# Fitting a helical minibinder to a cupin sheet

A β-sheet surface poses a problem of fit: a binder must cover exposed hydrophobic side chains while accommodating the charges and backbone polar groups around them. Here the surface belongs to a cupin type-2 domain-containing protein from Bradyrhizobium, and the binder is a 74-residue helical miniprotein. All structures and binding outcomes are computational estimates, and none has been measured.

Target sequence: MKPGQPVKDASHLYEVERRAQHAARPGFRIMELQLSPTQKVPWHTHSNISDTFYVLEGEMRLFLQEPKEDLHLKPGDVYAVRPTRPHLVTNAGAKSLTFLILQGVGEYDYVPLASH

Starting binder: MSKEEIFELFKEQLLEIVREAGADEEIRDALMEIFEKYPVKDLKKEIRSIFEIFKVLIPNYEGLDELEEEYENN

This is the structural model for those sequences.
Amino acid sequence: MKPGQPVKDASHLYEVERRAQHAARPGFRIMELQLSPTQKVPWHTHSNISDTFYVLEGEMRLFLQEPKEDLHLKPGDVYAVRPTRPHLVTNAGAKSLTFLILQGVGEYDYVPLASH
Amino acid sequence: MSKEEIFELFKEQLLEIVREAGADEEIRDALMEIFEKYPVKDLKKEIRSIFEIFKVLIPNYEGLDELEEEYENN
């Protein structure tokens, strides 16, 4: 996959049903996202921070590279994605997926990835 | 002790450890509210995941490691 231009705010790059910010401190933030069955967080990476996911409701299908993984996460499951690791967040079910993302520690960016 | 009673005791002890570590009270309270709103049926899984979350929030706090060891031994 080919990296695009890093951005500091990715909120306008993909659609979600609901977004909430629970905390934002220098180098760390806690977000909550809700995805419909067809919404996704596209293939991307973060240069400096880990994404730690915690599923609240619904079910997540998390695709990763380096190494390749295809994970099914259910309510209460947690998974941490290290810096630079490509990942794609999708909804595994027919109802809304609600989850937390703990993002840090480090300077946030969002690096979109394109197929090829 | 019932699973529910164990879980409530764990949440109270974790809350005290987070408070002692000087974590932002708004963040702590918001997360505890979320965990109450979205309970998980598998108590052991929920407790392990909450420990992972608080390790991100207050890394290297020794009281948190001690509490986790207590729960893993039960």

At the start, binder helix 2 lays I27, L31, I34 and F35 across a surface that includes target A23, I30, L100 and Y54. Helix 3 reaches target Y54, V78, F28 and L102, and binder D24 forms a salt bridge with target R25. Every substitution is made in the binder, and each trial is compared with the incumbent, the best design so far.

## Helix 3 and the outlying positions

Trial 1 introduces A23I/E52K/L57Y, and the prediction is a large gain in affinity. Binder K52 lies against target V78, which the glutamate only grazed, while Y57 takes over the leucine's contact with target F28. Position 23 has no steady contact before or after. Elsewhere, binder E26 meets target R25 and Y38 gains a hydrogen bond to target E32, although I27 leaves target A23. The lysine's hydrocarbon stem and the tyrosine's ring plausibly suit their nonpolar partners, but their contributions cannot be separated. All three substitutions are carried forward.

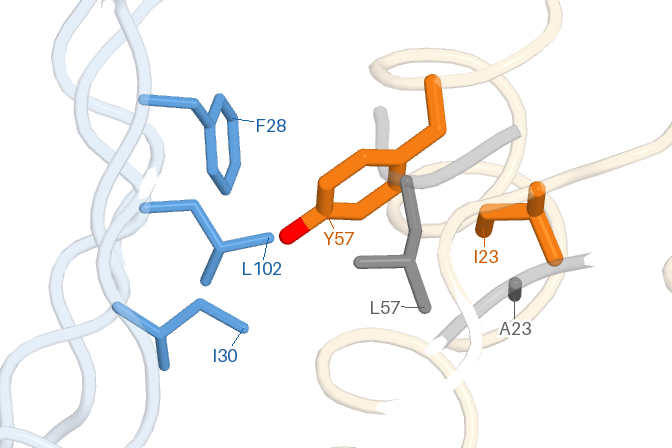
L57Y and A23I are shown with target F28, I30 and L102, with old side chains in gray, new ones in orange and target residues in blue. Each close-up shows one of several predicted models, with close polar atoms joined by dashes; some don't hold up in repeat predictions, and the text doesn't count them.

Trial 2 makes S2K, and computed affinity falls sharply relative to the incumbent. Neither serine nor lysine touches the target steadily from this N-terminal position, so the contacts offer no explanation. S2 stays.

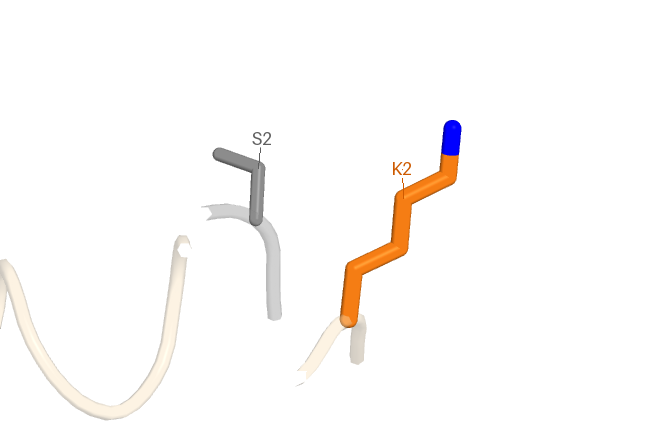
S2K is shown with the old binder laid onto the new pose and no target residue near enough to draw.

In trial 3, V40N/K52R/Y57F registers a drop in predicted affinity. Binder N40 trades the valine's contact with target G76 for a hydrogen bond to the backbone of target P75. R52 keeps the contact with target V78 and bonds to its backbone, and F57 touches target L102 as well as F28. New hydrogen bonds may fail to repay the cost of stripping water from polar groups, though no single substitution can be blamed. The incumbent stands.

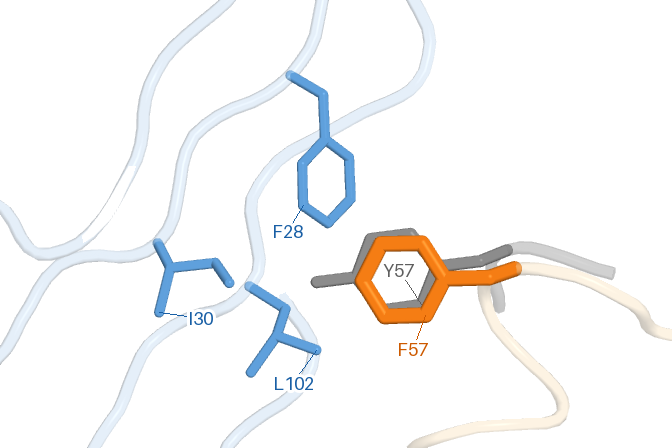
Y57F is shown with target F28, I30 and L102.

## The start of helix 2 and the central sheet

Trial 4 tests E26R, which according to the structural model greatly decreases binding. Binder E26 rests against target R25 and forms a salt bridge with it, whereas the arginine variant cannot be placed reliably on the target. Setting one positive charge beside another is a likely cause. The substitution is discarded.

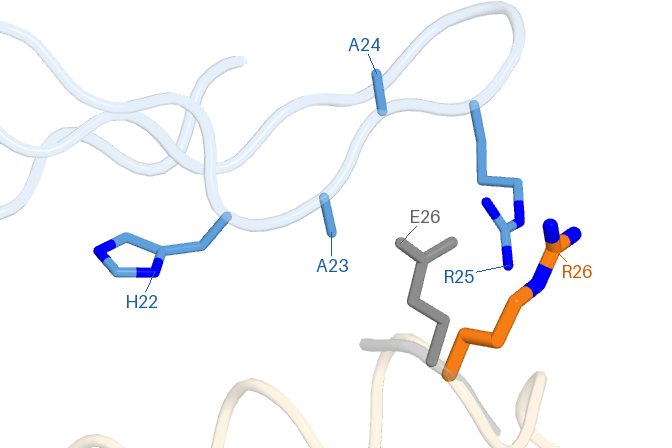
E26R, laid onto the earlier pose, is shown with target H22, A23, A24 and R25.

Judged against the incumbent, Y38T/E46M/S49W in trial 5 confers much weaker predicted binding. In the incumbent, binder Y38 bonds to target E32 and covers L56, E46 skims target Y54, and S49 bonds to the backbone of target G76 while touching V78. The variant has no dependable pose. Threonine probably lacks the tyrosine's reach, and tryptophan may crowd the space serine occupied. None of the three is kept.

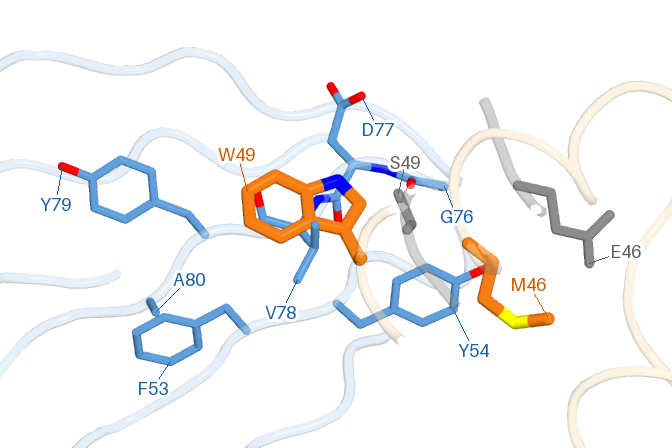
S49W and E46M, laid onto the earlier pose, are shown with target Y54, G76, D77, V78 and their neighbors.

With S49N/I53Y/V56Q in trial 6, modelled binding gets far worse. Besides altering binder S49, this replaces I53, which sits on target Y54 and V78, and V56, which brushes target T52. The model settles on no convincing arrangement. Three larger, polar side chains on one helical face may be hard to fit against the sheet, and the set is dropped.

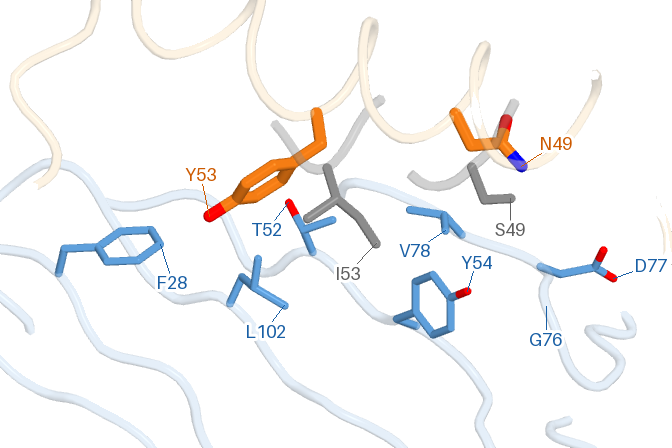
I53Y and S49N are shown with target residues including T52, Y54, V78 and L102.

Trial 7 makes E26F, and the model points to a gain in affinity. The glutamate's salt bridge to target R25 disappears, but the phenyl ring lies against target A23, A24, R25 and F28. Binder I34 and V40 also gain contact with target Y54. The site appears to reward broad nonpolar coverage more than charge pairing: an aromatic ring can cover alanines and lie along an arginine without the repulsion expected of E26R. F26 joins the incumbent.

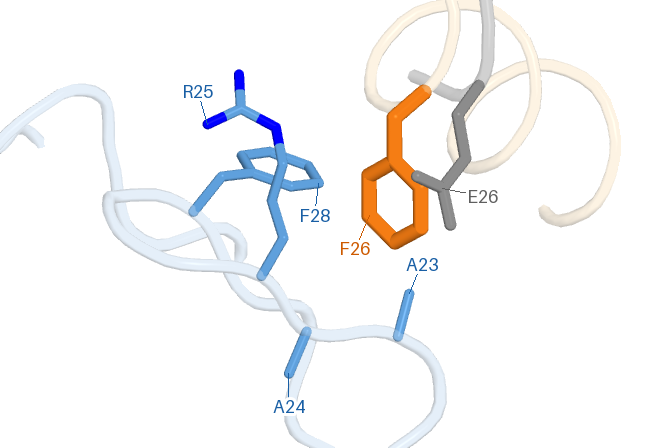
E26F is shown with target A23, A24, R25 and F28, with the old binder laid onto the new pose.

## Along helix 2 and its flanking loops

The trial 8 variant, A30L/Y38R, has a predicted affinity far below the incumbent's. Binder A30 lies just within reach of target A23, F28 and I30. Y38 covers target H22, L56 and L100 and makes a backbone hydrogen bond with target Y54. No reliable pose emerges for the variant. Leucine may overfill a narrow gap, or arginine may substitute poorly for a ring on a largely nonpolar patch. Neither is retained.

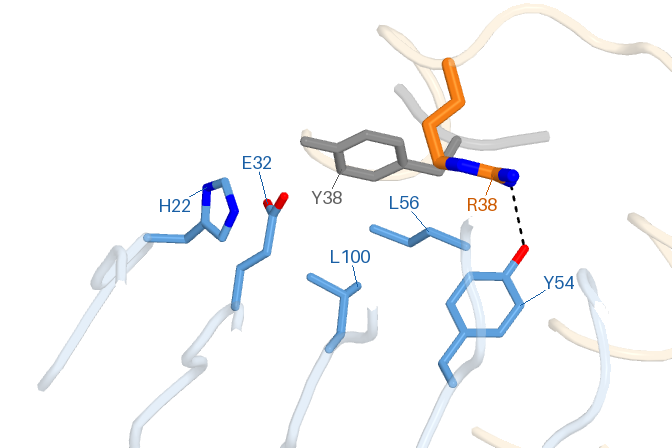
Y38R is shown with target H22, E32, Y54, L56 and L100.

In trial 9, L31K brings a steep fall in computed affinity. Binder L31 nestles against target F28 and L102, while the lysine variant finds no well-defined placement. Burying a charge among these hydrophobic side chains would be costly, which is a reasonable reading of this single substitution. L31 remains.

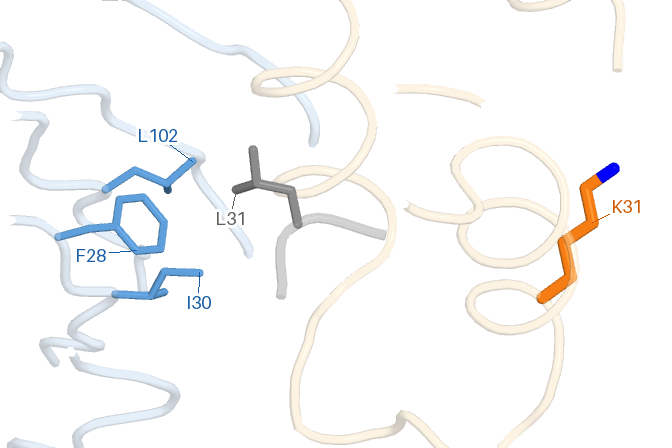
L31K, laid onto the earlier pose, is shown with target F28, I30 and L102.

Trial 10 makes F26S, which the model expects to decrease binding greatly. Binder S26 touches target R25 and makes a backbone hydrogen bond with it, but the ring's contacts with target A23, A24 and F28 vanish. Binder D24 also loses its salt bridge, and I34 and V40 leave target Y54. Serine supplies neither the ring's area nor the glutamate's charge, and the wider losses suggest that F26 helps seat the binder. F26 is kept.

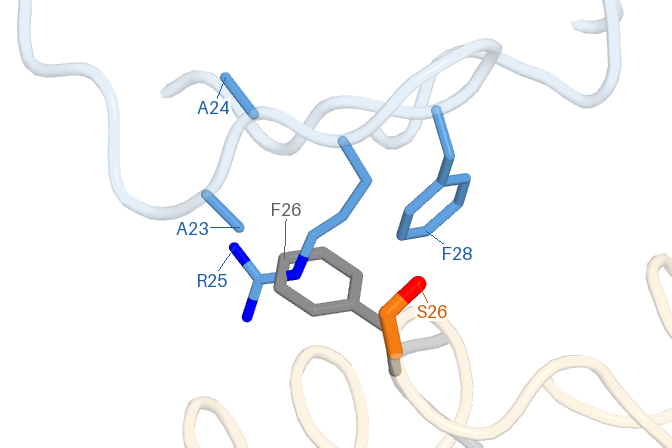
F26S is shown with target A23, A24, R25 and F28.

Against the incumbent, D24F/L31V/Y57D in trial 11 gives greatly diminished predicted binding. It removes the binder carboxylate that pairs with target R25, shortens the leucine on target F28 and L102, and puts a charge where tyrosine covered target F28 and V105. The resulting pose is too uncertain to interpret. Any of the three could be responsible, and all are discarded.

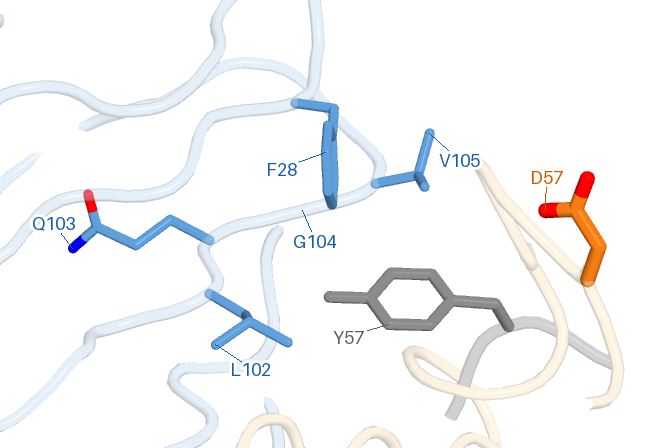
Y57D, laid onto the earlier pose, is shown with target F28, L102, Q103, G104 and V105.

## Around target Y54, R25 and F28

When trial 12 introduces R28F/S49I, predicted binding gets better. Binder position 28 has no steady target contact as either residue. I49 gives up the serine's hydrogen bond to target G76 and its contact with V78, and instead packs against target Y54 and G76. Some contacts lapse: binder L31 with target L102, I34 with Y54, and Y38 with L100. A compact hydrophobe beside the target's tyrosine ring is a plausible benefit, but an indirect effect of R28F cannot be excluded. Both enter the incumbent.

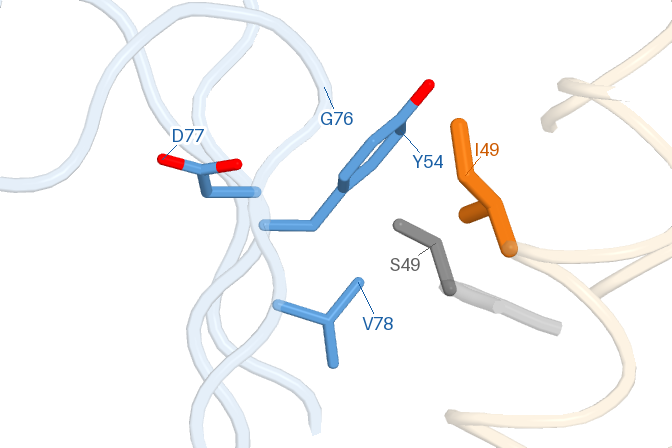
S49I is shown with target Y54, G76, D77 and V78.

For D24Y/F35M/V56T in trial 13, the forecast is a large loss in affinity. Binder Y24 touches target V105 in place of the aspartate's salt bridge to R25. M35 still meets target Y54, and T56 settles on target A80, previously only grazed. Helix 2 rearranges its contacts, with F26 and I27 gaining target I30 while I34 loses it. Losing the charge pair or the flat ring at position 35 may matter, but neither is isolated. The incumbent is unchanged.

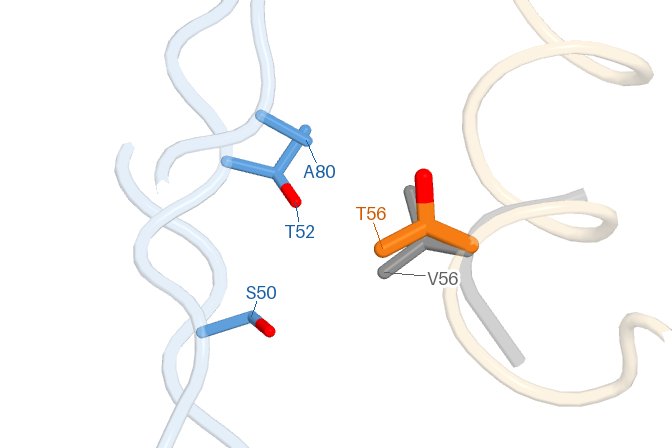
V56T is shown with target S50, T52 and A80.

The trial 14 variant, D24E/I27D, shows sharply decreased affinity in the model. Binder E24 makes only a backbone hydrogen bond with target R25, and the salt bridge passes to D27, which also touches target F28 as the isoleucine did. Binder Y57 gains hydrogen bonds to target T52 and the backbone of L102, but F26 loses target A23, A24 and R25. The new polar contacts seem a poor exchange for the ring's packing. Neither substitution survives.

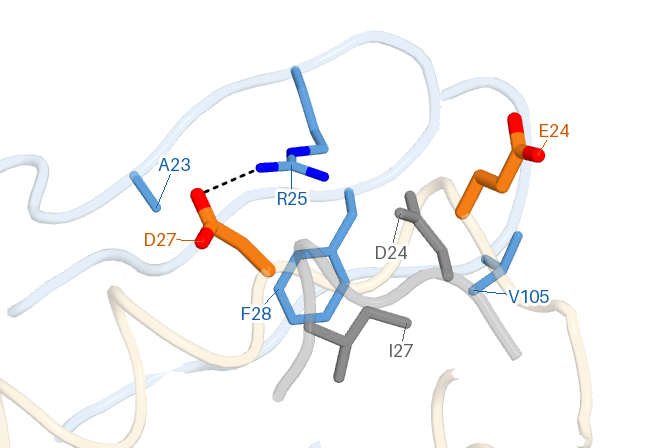
I27D and D24E are shown with target A23, R25, F28 and V105.

Trial 15 tests I49W, and predicted affinity goes down steeply. Binder W49 keeps target Y54 and G76, adds D77 and V78, and bonds to the G76 backbone, while I53 gains target L102. These added contacts do not explain the loss. The bulky indole may fit only with strain, which would also be consistent with trial 5. I49 stays.

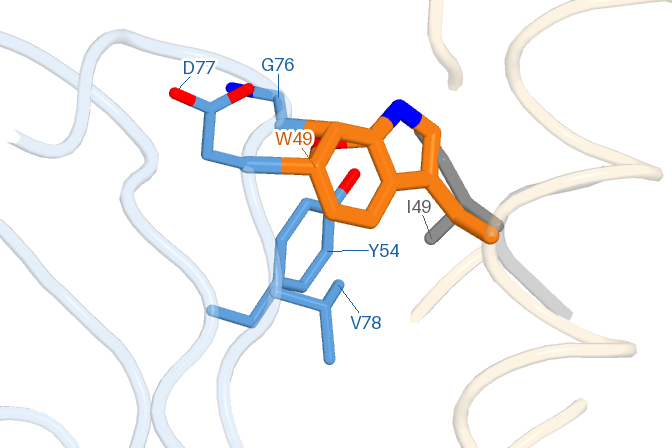
I49W is shown with target Y54, G76, D77 and V78.

In trial 16, the structural model indicates that F26E/I34F/Y57F greatly decreases binding. Binder E26 restores a salt bridge to target R25 but gives up the ring's other partners. F34 keeps target H22 and L100 and loses I30, while F57 adds target L102. Binder L31 gains target I30 and L102, but Y38 loses both target L56 and its hydrogen bond to E32. Trial 7 makes F26E a likely contributor, and the larger ring at position 34 may disturb nearby Y38. The set is not adopted.

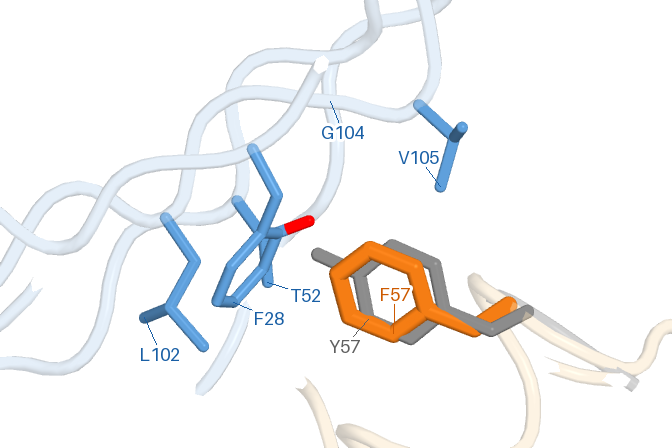
Y57F is shown with target F28, T52, L102, G104 and V105.

Judged against the incumbent, F26E/I49S in trial 17 confers weaker predicted binding. Both binder positions revert to their starting residues, recovering the salt bridge to target R25 and the hydrogen bond to target G76. The pose shifts: binder I34 moves from target I30 to L56, Y38 leaves target H22, and I53 leaves target V78. Because R28F is still present, it evidently cannot make up for the two reversions, although their separate costs are unresolved. The incumbent is retained.

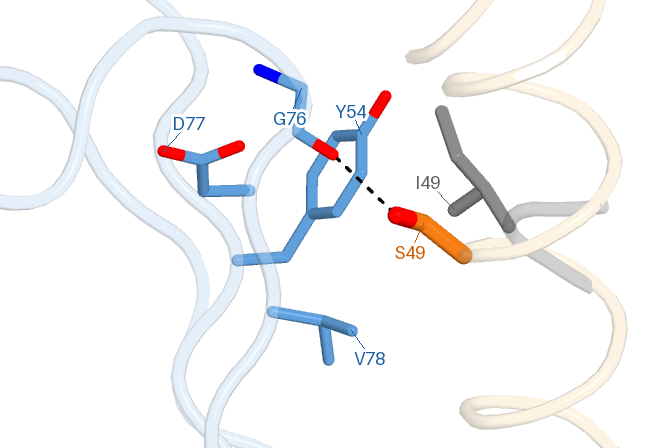
I49S is shown with target Y54, G76, D77 and V78.

## What the target asks of a binder

The best design is the one from trial 12, carrying A23I/E26F/R28F/S49I/E52K/L57Y. Its modelled interface is well defined, and its predicted binding is far better than that of the starting design.

Final binder: MSKEEIFELFKEQLLEIVREAGIDEFIFDALMEIFEKYPVKDLKKEIRIIFKIFKVYIPNYEGLDELEEEYENN

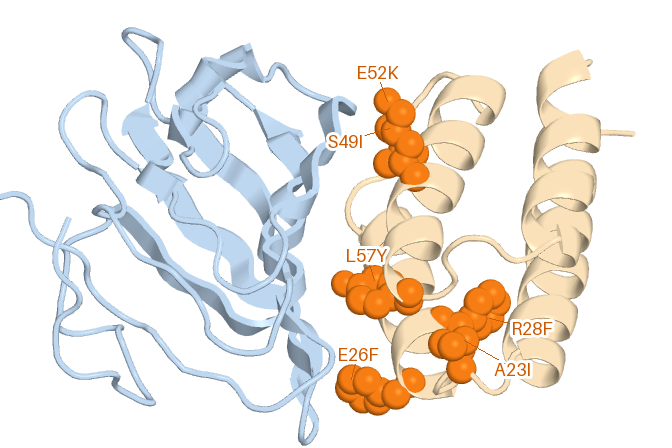
The final complex shows the target in pale blue and the binder in pale orange, with side chains that differ from the start as orange spheres.

The predictions favor a largely hydrophobic binding face with closely fitted side chains. The clearest preference is for phenylalanine at binder position 26, spanning target A23, A24, R25 and F28. Single substitutions also favor leucine over lysine at 31 and isoleucine over tryptophan at 49, beside target Y54 and G76.

Other preferences rest on contacts and grouped substitutions, and are less certain. They include aliphatic residues at binder 27, 34 and 53, against target F28, I30 and V78 respectively, and aromatic rings at 35 and 57, against target Y54 and F28. Binder K52 lends its stem to target V78. Two polar links complete the face: binder D24 pairs with target R25, and Y38 bonds to target E32 while covering H22 and L56.

The predictions disfavor a positive charge at binder position 26, charges on the hydrophobic patch around target F28, and excess bulk near target G76. They also warn against giving up well-fitted nonpolar packing merely to add a hydrogen bond or salt bridge.